Side-chain edits in a nanobody against a Sphingobacterium thioredoxin

The target is thiol reductase thioredoxin from Sphingobacterium.

Target sequence: MARIIKFEKNDCAPCAQVSAYLDQKGIQYETVNPFDEPDLAARFKIRTVPTVIVLENEEIQHRIIGFKPEELAAIAL

Starting nanobody, numbered sequentially rather than by an antibody scheme: ELQLVESGGGLVQAGGSLTVSCAASGFTLFSVTMGWSRQAPGKERELVAMINSDGSIKYADTVEGRFTISRDNAKNTLYLQMNSLKPEDTAMYYCVAAIHEPDPEHYAFVIYWGQGTQVTVSG

Predicted complex (target, then binder):
Amino acid sequence: MARIIKFEKNDCAPCAQVSAYLDQKGIQYETVNPFDEPDLAARFKIRTVPTVIVLENEEIQHRIIGFKPEELAAIAL
Amino acid sequence: ELQLVESGGGLVQAGGSLTVSCAASGFTLFSVTMGWSRQAPGKERELVAMINSDGSIKYADTVEGRFTISRDNAKNTLYLQMNSLKPEDTAMYYCVAAIHEPDPEHYAFVIYWGQGTQVTVSG
Repeated sequence: MARIIKFEKNDCAPCAQVSAYLDQKGIQYETVNPFDEPDLAARFKIRTVPTVIVLENEEIQHRIIGFKPEELAAIAL
Repeated sequence: ELQLVESGGGLVQAGGSLTVSCAASGFTLFSVTMGWSRQAPGKERELVAMINSDGSIKYADTVEGRFTISRDNAKNTLYLQMNSLKPEDTAMYYCVAAIHEPDPEHYAFVIYWGQGTQVTVSG
């Protein structure tokens, strides 16, 4: 099963756009603020928000930086 | 170019005090969330203290009451005053910032980390 993590902050319009896309597609995901979880941000080398990571067997399959619907569509498969 | 440079680390006895600094260059602090994280040997990095862009402050439970975060916008510098230091506070201390970069199509913030400054508490 894929684990999907969306890294975000407050007052972030592109973060809200990513959430709206994932919610509309019925995709389940965890939400993480890099400042609240700095170990996760460091582990996955998160440098921008929004960033979506898709993990399978603890391995990154997708890294989507910013609001990019064309890349987010790959998650829906 | 944007840089975060920590300084002020060193060796201090348990019960003592130390202030670490983070000098920021290449940006202004008016819309910046900044903070300190730390990593002890063999442990994961953890949040220590944070100042949000609206001025609100958060501390980790393990340091609340002992540590004080502050910043001087005129000097573009973030501080962490550490009092009543314990051996458990020994760690590499990292400055972190979320810089607002308005790209309305893709990004809201870019996150920068400094290289860290070592704090060692003996006794």

Every structure and binding outcome here comes from computation, with nothing measured experimentally.

The first step is H106S, in the binder's CDR3. His106 lies against target Gly66 and Lys68 and makes a backbone hydrogen bond with Phe67. According to the structural model, the edit leaves binding essentially unaffected. The binder takes a different pose, in which Ser106 has no lasting partner, so the histidine seems dispensable. The starting sequence remains the working design.

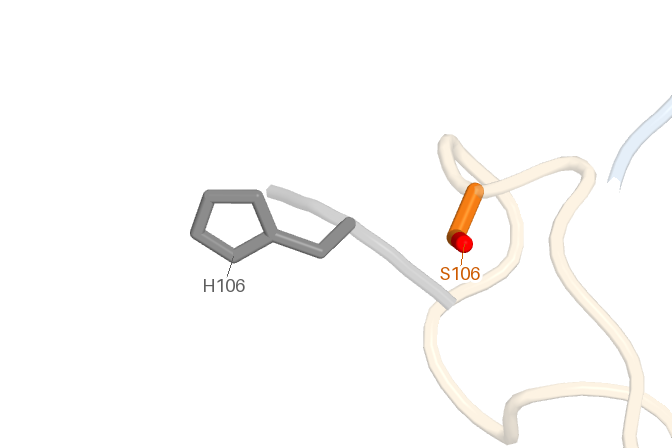
H106S, with the old binder laid onto the new pose, the old side chain gray and the new orange; target residues, otherwise blue, are too distant to be drawn. Each close-up shows one of several predicted models, with close polar atoms joined by dashes; the text counts only contacts that most of the models share.

Next, V110A trims a CDR3 valine that rests on target Thr48. Our model estimates that binding hardly changes, and the edit is not kept. Ala110 makes no consistent contact and the pose shifts. Binder Ser37 and Arg45 gain polar contacts with target Asp39, while binder Met50 and Val96 leave target Phe35. The gains and losses may roughly cancel.

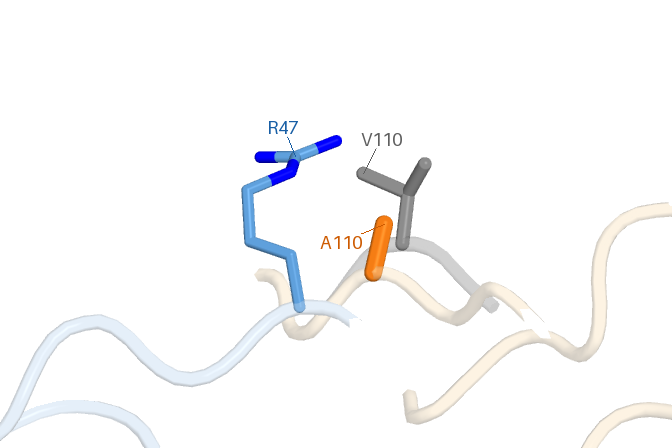
V110A near target Arg47, with the old binder laid onto the new pose.

G35L puts a leucine in place of CDR1 Gly35, which has no regular contact with the target. Predicted affinity after this edit is greatly reduced. No reliable pose emerges, so there are no new contacts to read, but there may be no room for a large side chain here.

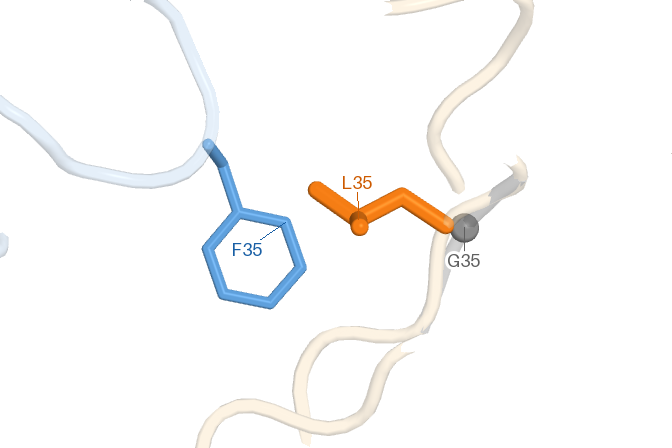
G35L laid onto the earlier pose, beside target Phe35.

In CDR2, K58Y replaces a lysine that forms a salt bridge with target Asp36. The short prediction for this edit is likely worse binding. The complex can no longer be placed with confidence. Tyrosine cannot supply a positive charge to the aspartate, which is a plausible cause, and Lys58 stays.

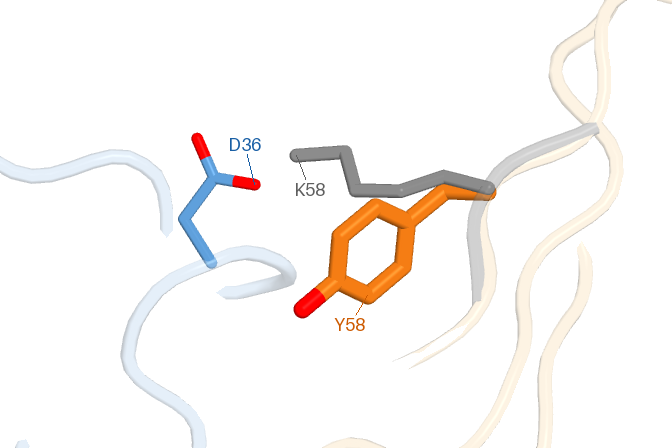
K58Y laid onto the earlier pose, beside target Asp36.

The next step pairs H106D with A108F. Binder His106 contacts the target loop from Gly66 to Lys68, and binder Ala108 sits on target Pro14. With this pair, the binder ends up binding worse in the model. Its pose is too uncertain to explain the loss or assign it to either edit, and the working design is unchanged.

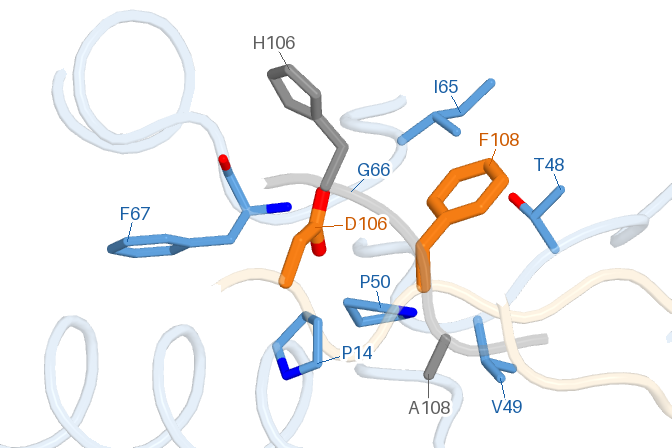
H106D and A108F laid onto the earlier pose, with target Pro14, Thr48, Ile65 and Phe67.

G35F returns to the CDR1 glycine that has no steady partner, this time with an aromatic ring. According to the structural model, it decreases binding. Again there is no trustworthy pose. Since leucine and phenylalanine both do harm, I suspect this position needs to stay small, either for the nanobody's own packing or to let target Phe35 approach.

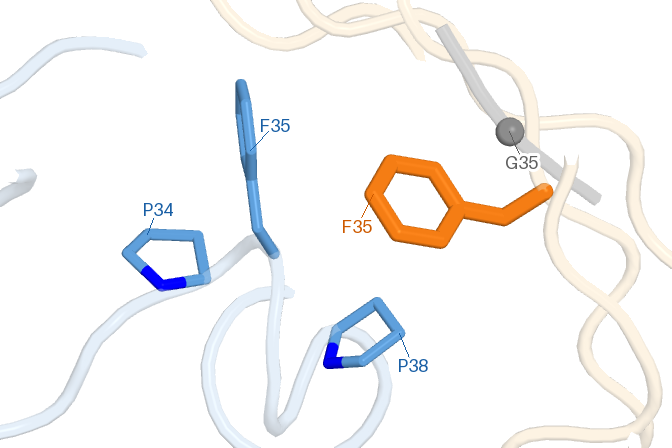
G35F with target Pro34, Phe35 and Pro38.

H106D and Y107D together put two acids into CDR3. His106 lies along target Gly66 to Lys68, while Tyr107 covers target Thr48 and Ile65. Our model estimates that the pair boosts binding greatly, and it becomes the working design. Asp106 forms a salt bridge with target Lys68, and Asp107 only grazes target Pro14, Pro50 and Gly66. Elsewhere, binder Leu47, Ser53 and Phe109 pick up target Asp36, Asp11 and Pro14, respectively. Charge pairing and the removal of a bulky ring may let the whole binder seat better, though this step cannot divide the credit between the edits.

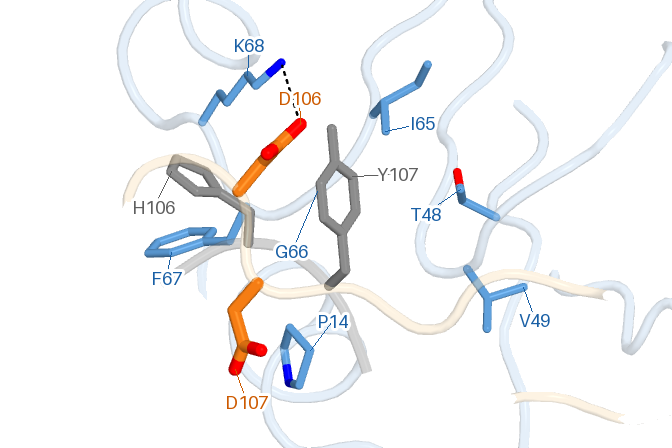
H106D and Y107D with target Pro14, Thr48, Ile65 and Lys68.

On this background comes A108F alone. Ala108 now just brushes target Pro14, Thr48, Val49 and Pro50. Predicted affinity after the edit is improved, and Phe108 is carried forward. The ring settles on target Thr48, while binder Val110 gives up that contact. It probably covers surface vacated by Tyr107, which could explain why the same edit was part of a losing pair while the tyrosine was present.

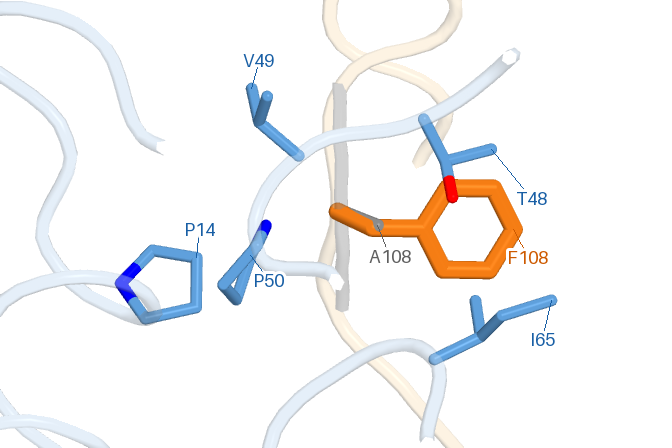
A108F with target Pro14, Thr48, Val49, Pro50 and Ile65.

A98M lengthens a CDR3 alanine tucked against target Lys9 and Phe35. In short, the prediction is much worse binding. Methionine keeps both neighbours and also reaches target Pro34, so lost contacts are not the explanation. More likely, alanine already fills the available space and a longer chain strains the fit.

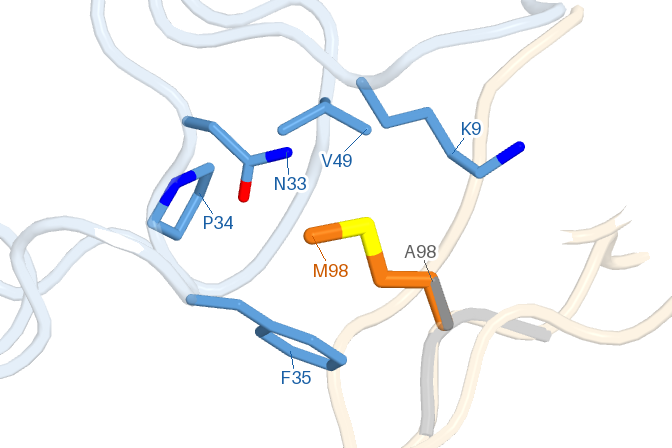
A98M with target Lys9, Pro34 and Phe35.

I111R changes a CDR3 isoleucine that leans on target Pro34 and Arg47 and shares a backbone hydrogen bond with the latter. Here the binder is predicted to end up binding far worse. The model finds no dependable pose. Exchanging a compact hydrophobic group for a long, positively charged one beside the target's own arginine probably costs packing and adds repulsion.

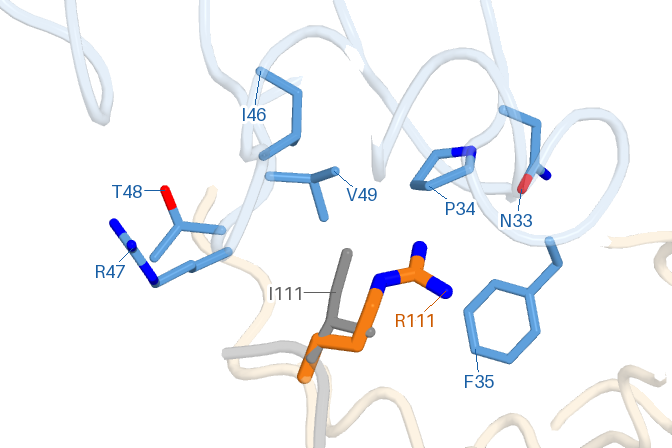
I111R laid onto the earlier pose, with target Pro34, Phe35 and Arg47.

F108L swaps the binder's ring on target Thr48 for an aliphatic side chain. According to the structural model, binding is about the same. Leucine also rests on Thr48, suggesting that hydrophobic bulk matters here more than aromaticity. The working design keeps Phe108.

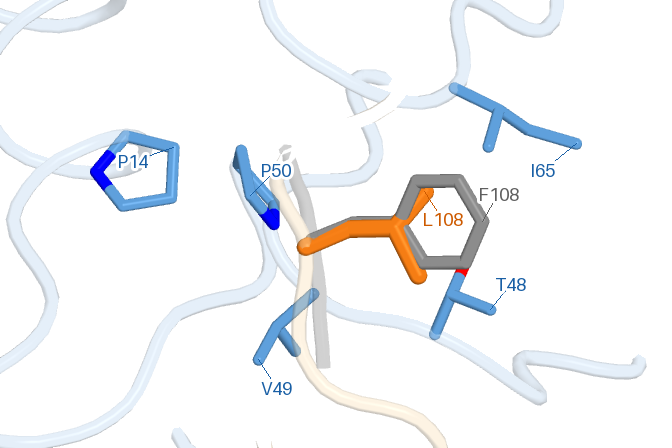
F108L with target Pro14, Thr48 and Ile65.

M50I and A98E come together. Met50 in CDR2 touches target Phe35, and Ala98 in CDR3 touches both that ring and target Lys9. Our model estimates that the pair sharply diminishes binding. Both new residues keep those partners, but Glu98 forms no salt bridge with Lys9. Binder Thr33 loses its hydrogen bond to that lysine, and binder Leu47 parts from target Asp36. Crowding at position 98 would agree with the methionine result, although M50I may contribute too.

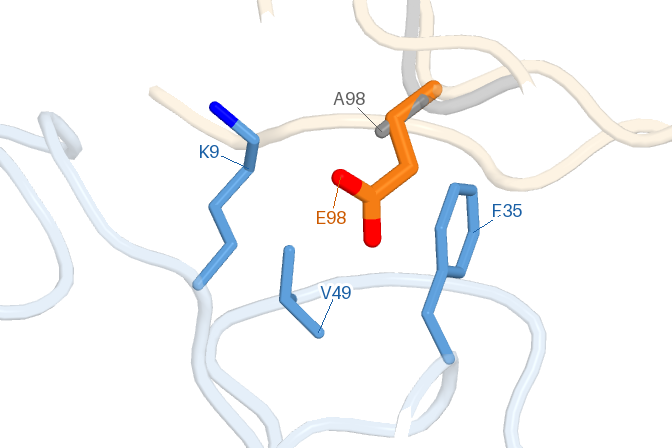
A98E with target Lys9, Phe35 and Val49.

N52E alters a CDR2 asparagine that lies against target Asn10 and hydrogen bonds to it. Computed affinity after this edit is improved, and Glu52 joins the working design. The glutamate makes the same kinds of contact with Asn10, while binder Phe108 now also reaches target Ile65. A longer, charged acceptor might give a better hydrogen bond, but the local contacts do not settle the reason.

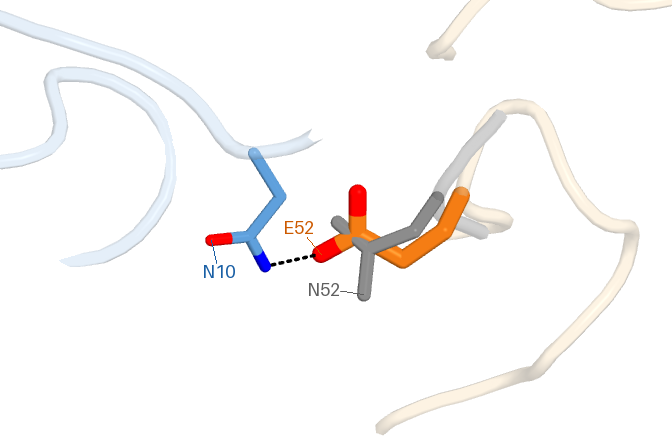
N52E with target Asn10.

D107I puts a branched hydrophobic residue in place of the CDR3 aspartate, which by now rests on target Pro14. The short version from the model is likely much worse binding. Ile107 still touches Pro14, so the contacts do not explain the drop. Perhaps aspartate better suits the loop's shape or its exposure to solvent.

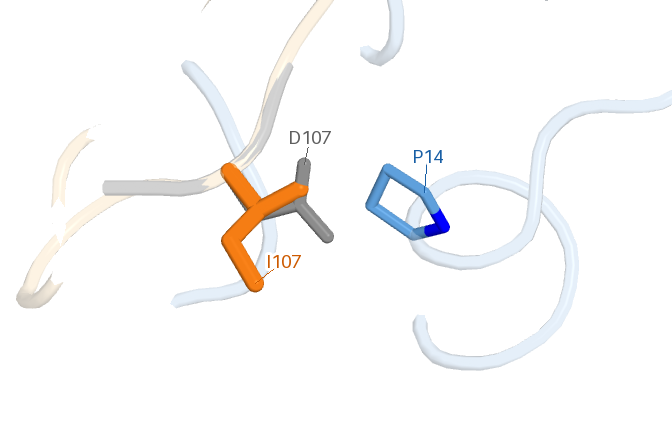
D107I with target Pro14.

D107F and I111W introduce two aromatic residues into CDR3. Asp107 sits on target Pro14, and Ile111 holds target Arg47 through packing and a backbone hydrogen bond. With both edits, the binder ends up with far weaker predicted binding. No convincing pose remains, and the two effects cannot be separated. Each position has already responded badly to another replacement, so either ring could be a poor fit.

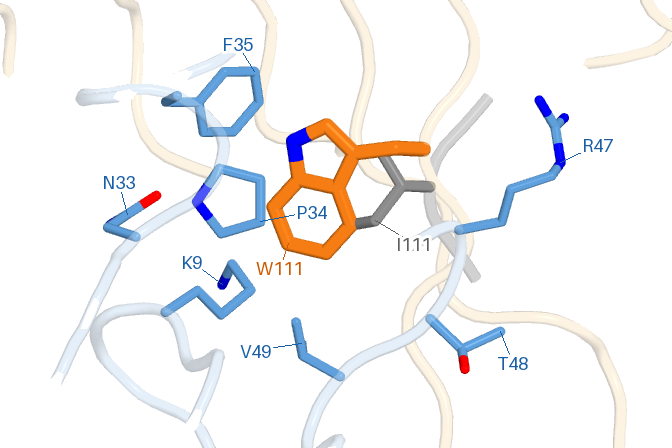
I111W with target Pro34, Phe35 and Arg47.

F109Y adds a hydroxyl to a CDR3 ring nestled among target Lys9, Cys12 and Val49, where the residue also pairs its backbone with Val49. According to the structural model, the edit makes little difference to binding. Tyrosine preserves these contacts and adds a hydrogen bond to the backbone of target Asp11. That bond may only repay the cost of stripping water from the hydroxyl. Phe109 stays.

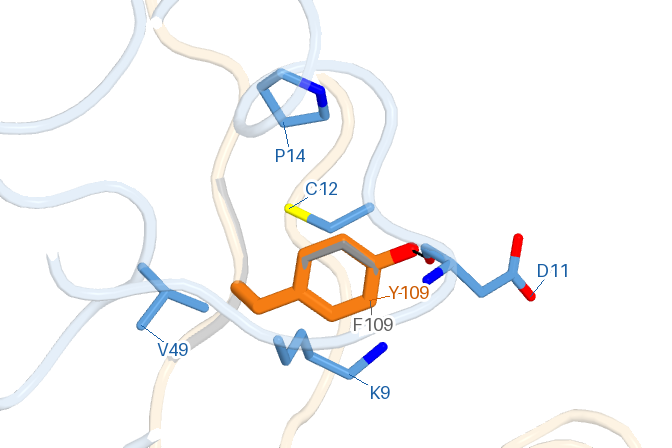
F109Y with target Lys9, Asp11, Cys12 and Val49.

F108L and F109A remove both neighbouring rings from the binder. Phe108 covers target Thr48 and Ile65, and Phe109 meets target Lys9, Cys12 and Val49. Our model estimates that this diminishes binding. Leu108 keeps both partners, but Ala109 retains only the Lys9 contact and the backbone bond to Val49. Binder Thr33 also lets go of Lys9, and binder Asp106 loses its salt bridge to target Lys68. Because F108L alone was about neutral earlier, the missing ring at 109 is the likelier cause.

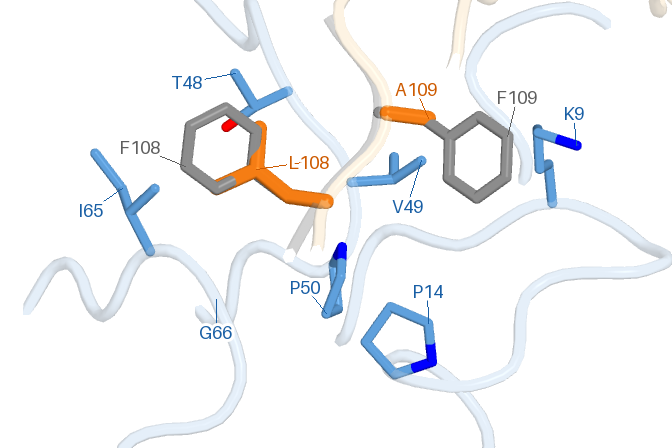
F108L and F109A with target Lys9, Thr48, Val49 and Ile65.

D107G removes the side chain of the binder's aspartate next to target Pro14. Modelled affinity after the edit is reduced. Glycine scarcely reaches Pro14, and its neighbours suffer too: Asp106 loses the salt bridge to target Lys68, and Phe108 leaves target Ile65. Taken with the isoleucine result, this suggests that Asp107 helps hold the loop in a useful shape, which neither a flexible nor a hydrophobic replacement matches.

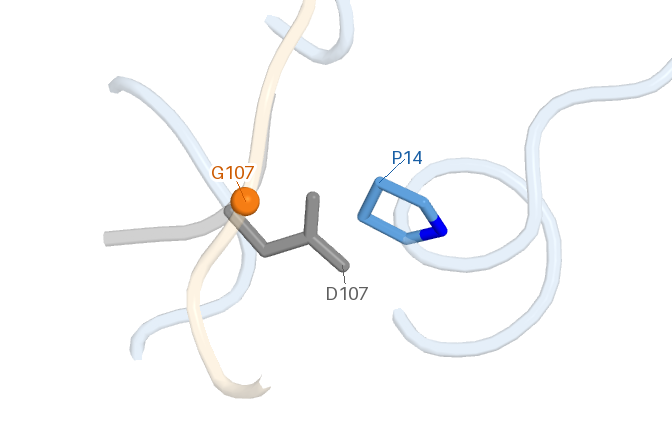
D107G with target Pro14.

T33N changes a CDR1 threonine that hydrogen bonds to target Lys9 and presses against both Lys9 and Phe35. As for this edit, the binder is expected to end up binding worse. Asn33 hydrogen bonds to target Lys9 and Asn10 but leaves Phe35, which binder Ile111 now touches. Binder Glu52 loses its hydrogen bond to Asn10, and Phe108 comes off target Ile65. The asparagine may compete with Glu52 while giving up the packing that threonine's methyl group can provide.

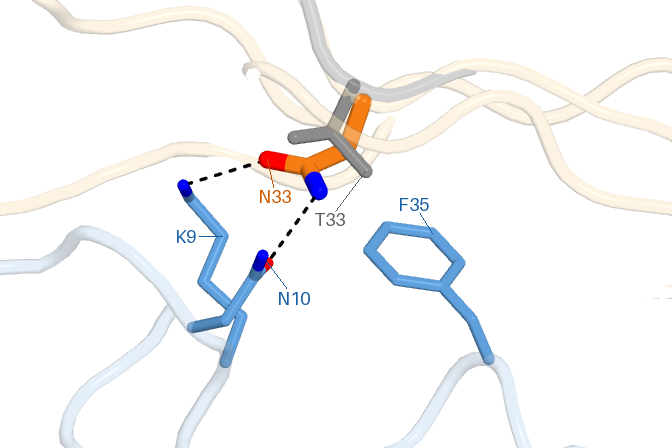
T33N with target Lys9, Asn10 and Phe35.

The best design overall carries N52E, H106D, Y107D and A108F. It is predicted to bind far better than the start, and its interface is modelled with confidence.

Final nanobody sequence: ELQLVESGGGLVQAGGSLTVSCAASGFTLFSVTMGWSRQAPGKERELVAMIESDGSIKYADTVEGRFTISRDNAKNTLYLQMNSLKPEDTAMYYCVAAIHEPDPEDDFFVIYWGQGTQVTVSG

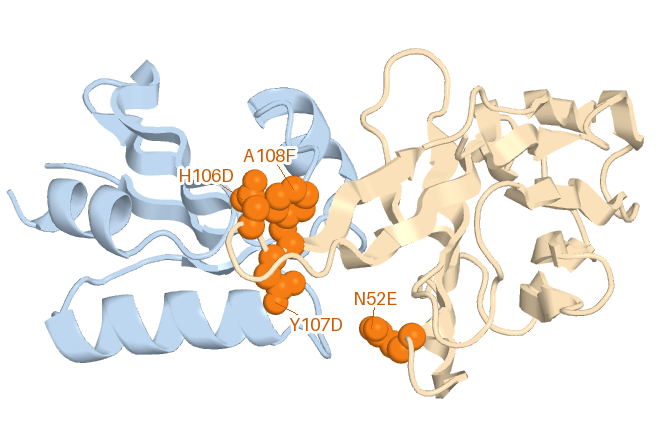
The whole final complex, with the target pale blue, the binder pale orange and the side chains that differ from the start as orange spheres.

Against this target, the predictions favor a CDR3 that pairs its backbone with the target loop from Arg47 to Val49 and lays hydrophobic side chains around it. Binder position 109 prefers a ring, phenylalanine or tyrosine, against target Lys9, Cys12 and Val49. Position 111 suits isoleucine beside target Arg47. With aspartate at 107, position 108 takes phenylalanine or leucine over target Thr48 and Ile65.

Around that core, the models favor well-matched polar residues: Asp106 opposite target Lys68, Asp107 beside target Pro14, Glu52 at target Asn10 and Lys58 opposite target Asp36. Near target Lys9 and Phe35 they favor small binder residues, namely Thr33, Gly35 and Ala98.

The predictions argue against bulk at binder positions 35 and 98, arginine at 111, isoleucine or glycine at 107, and loss of the lysine at 58 or, probably, the ring at 109. They also give little reason to chase an extra contact for its own sake, since Met98, Tyr109 and Asn33 each add one without improving predicted binding.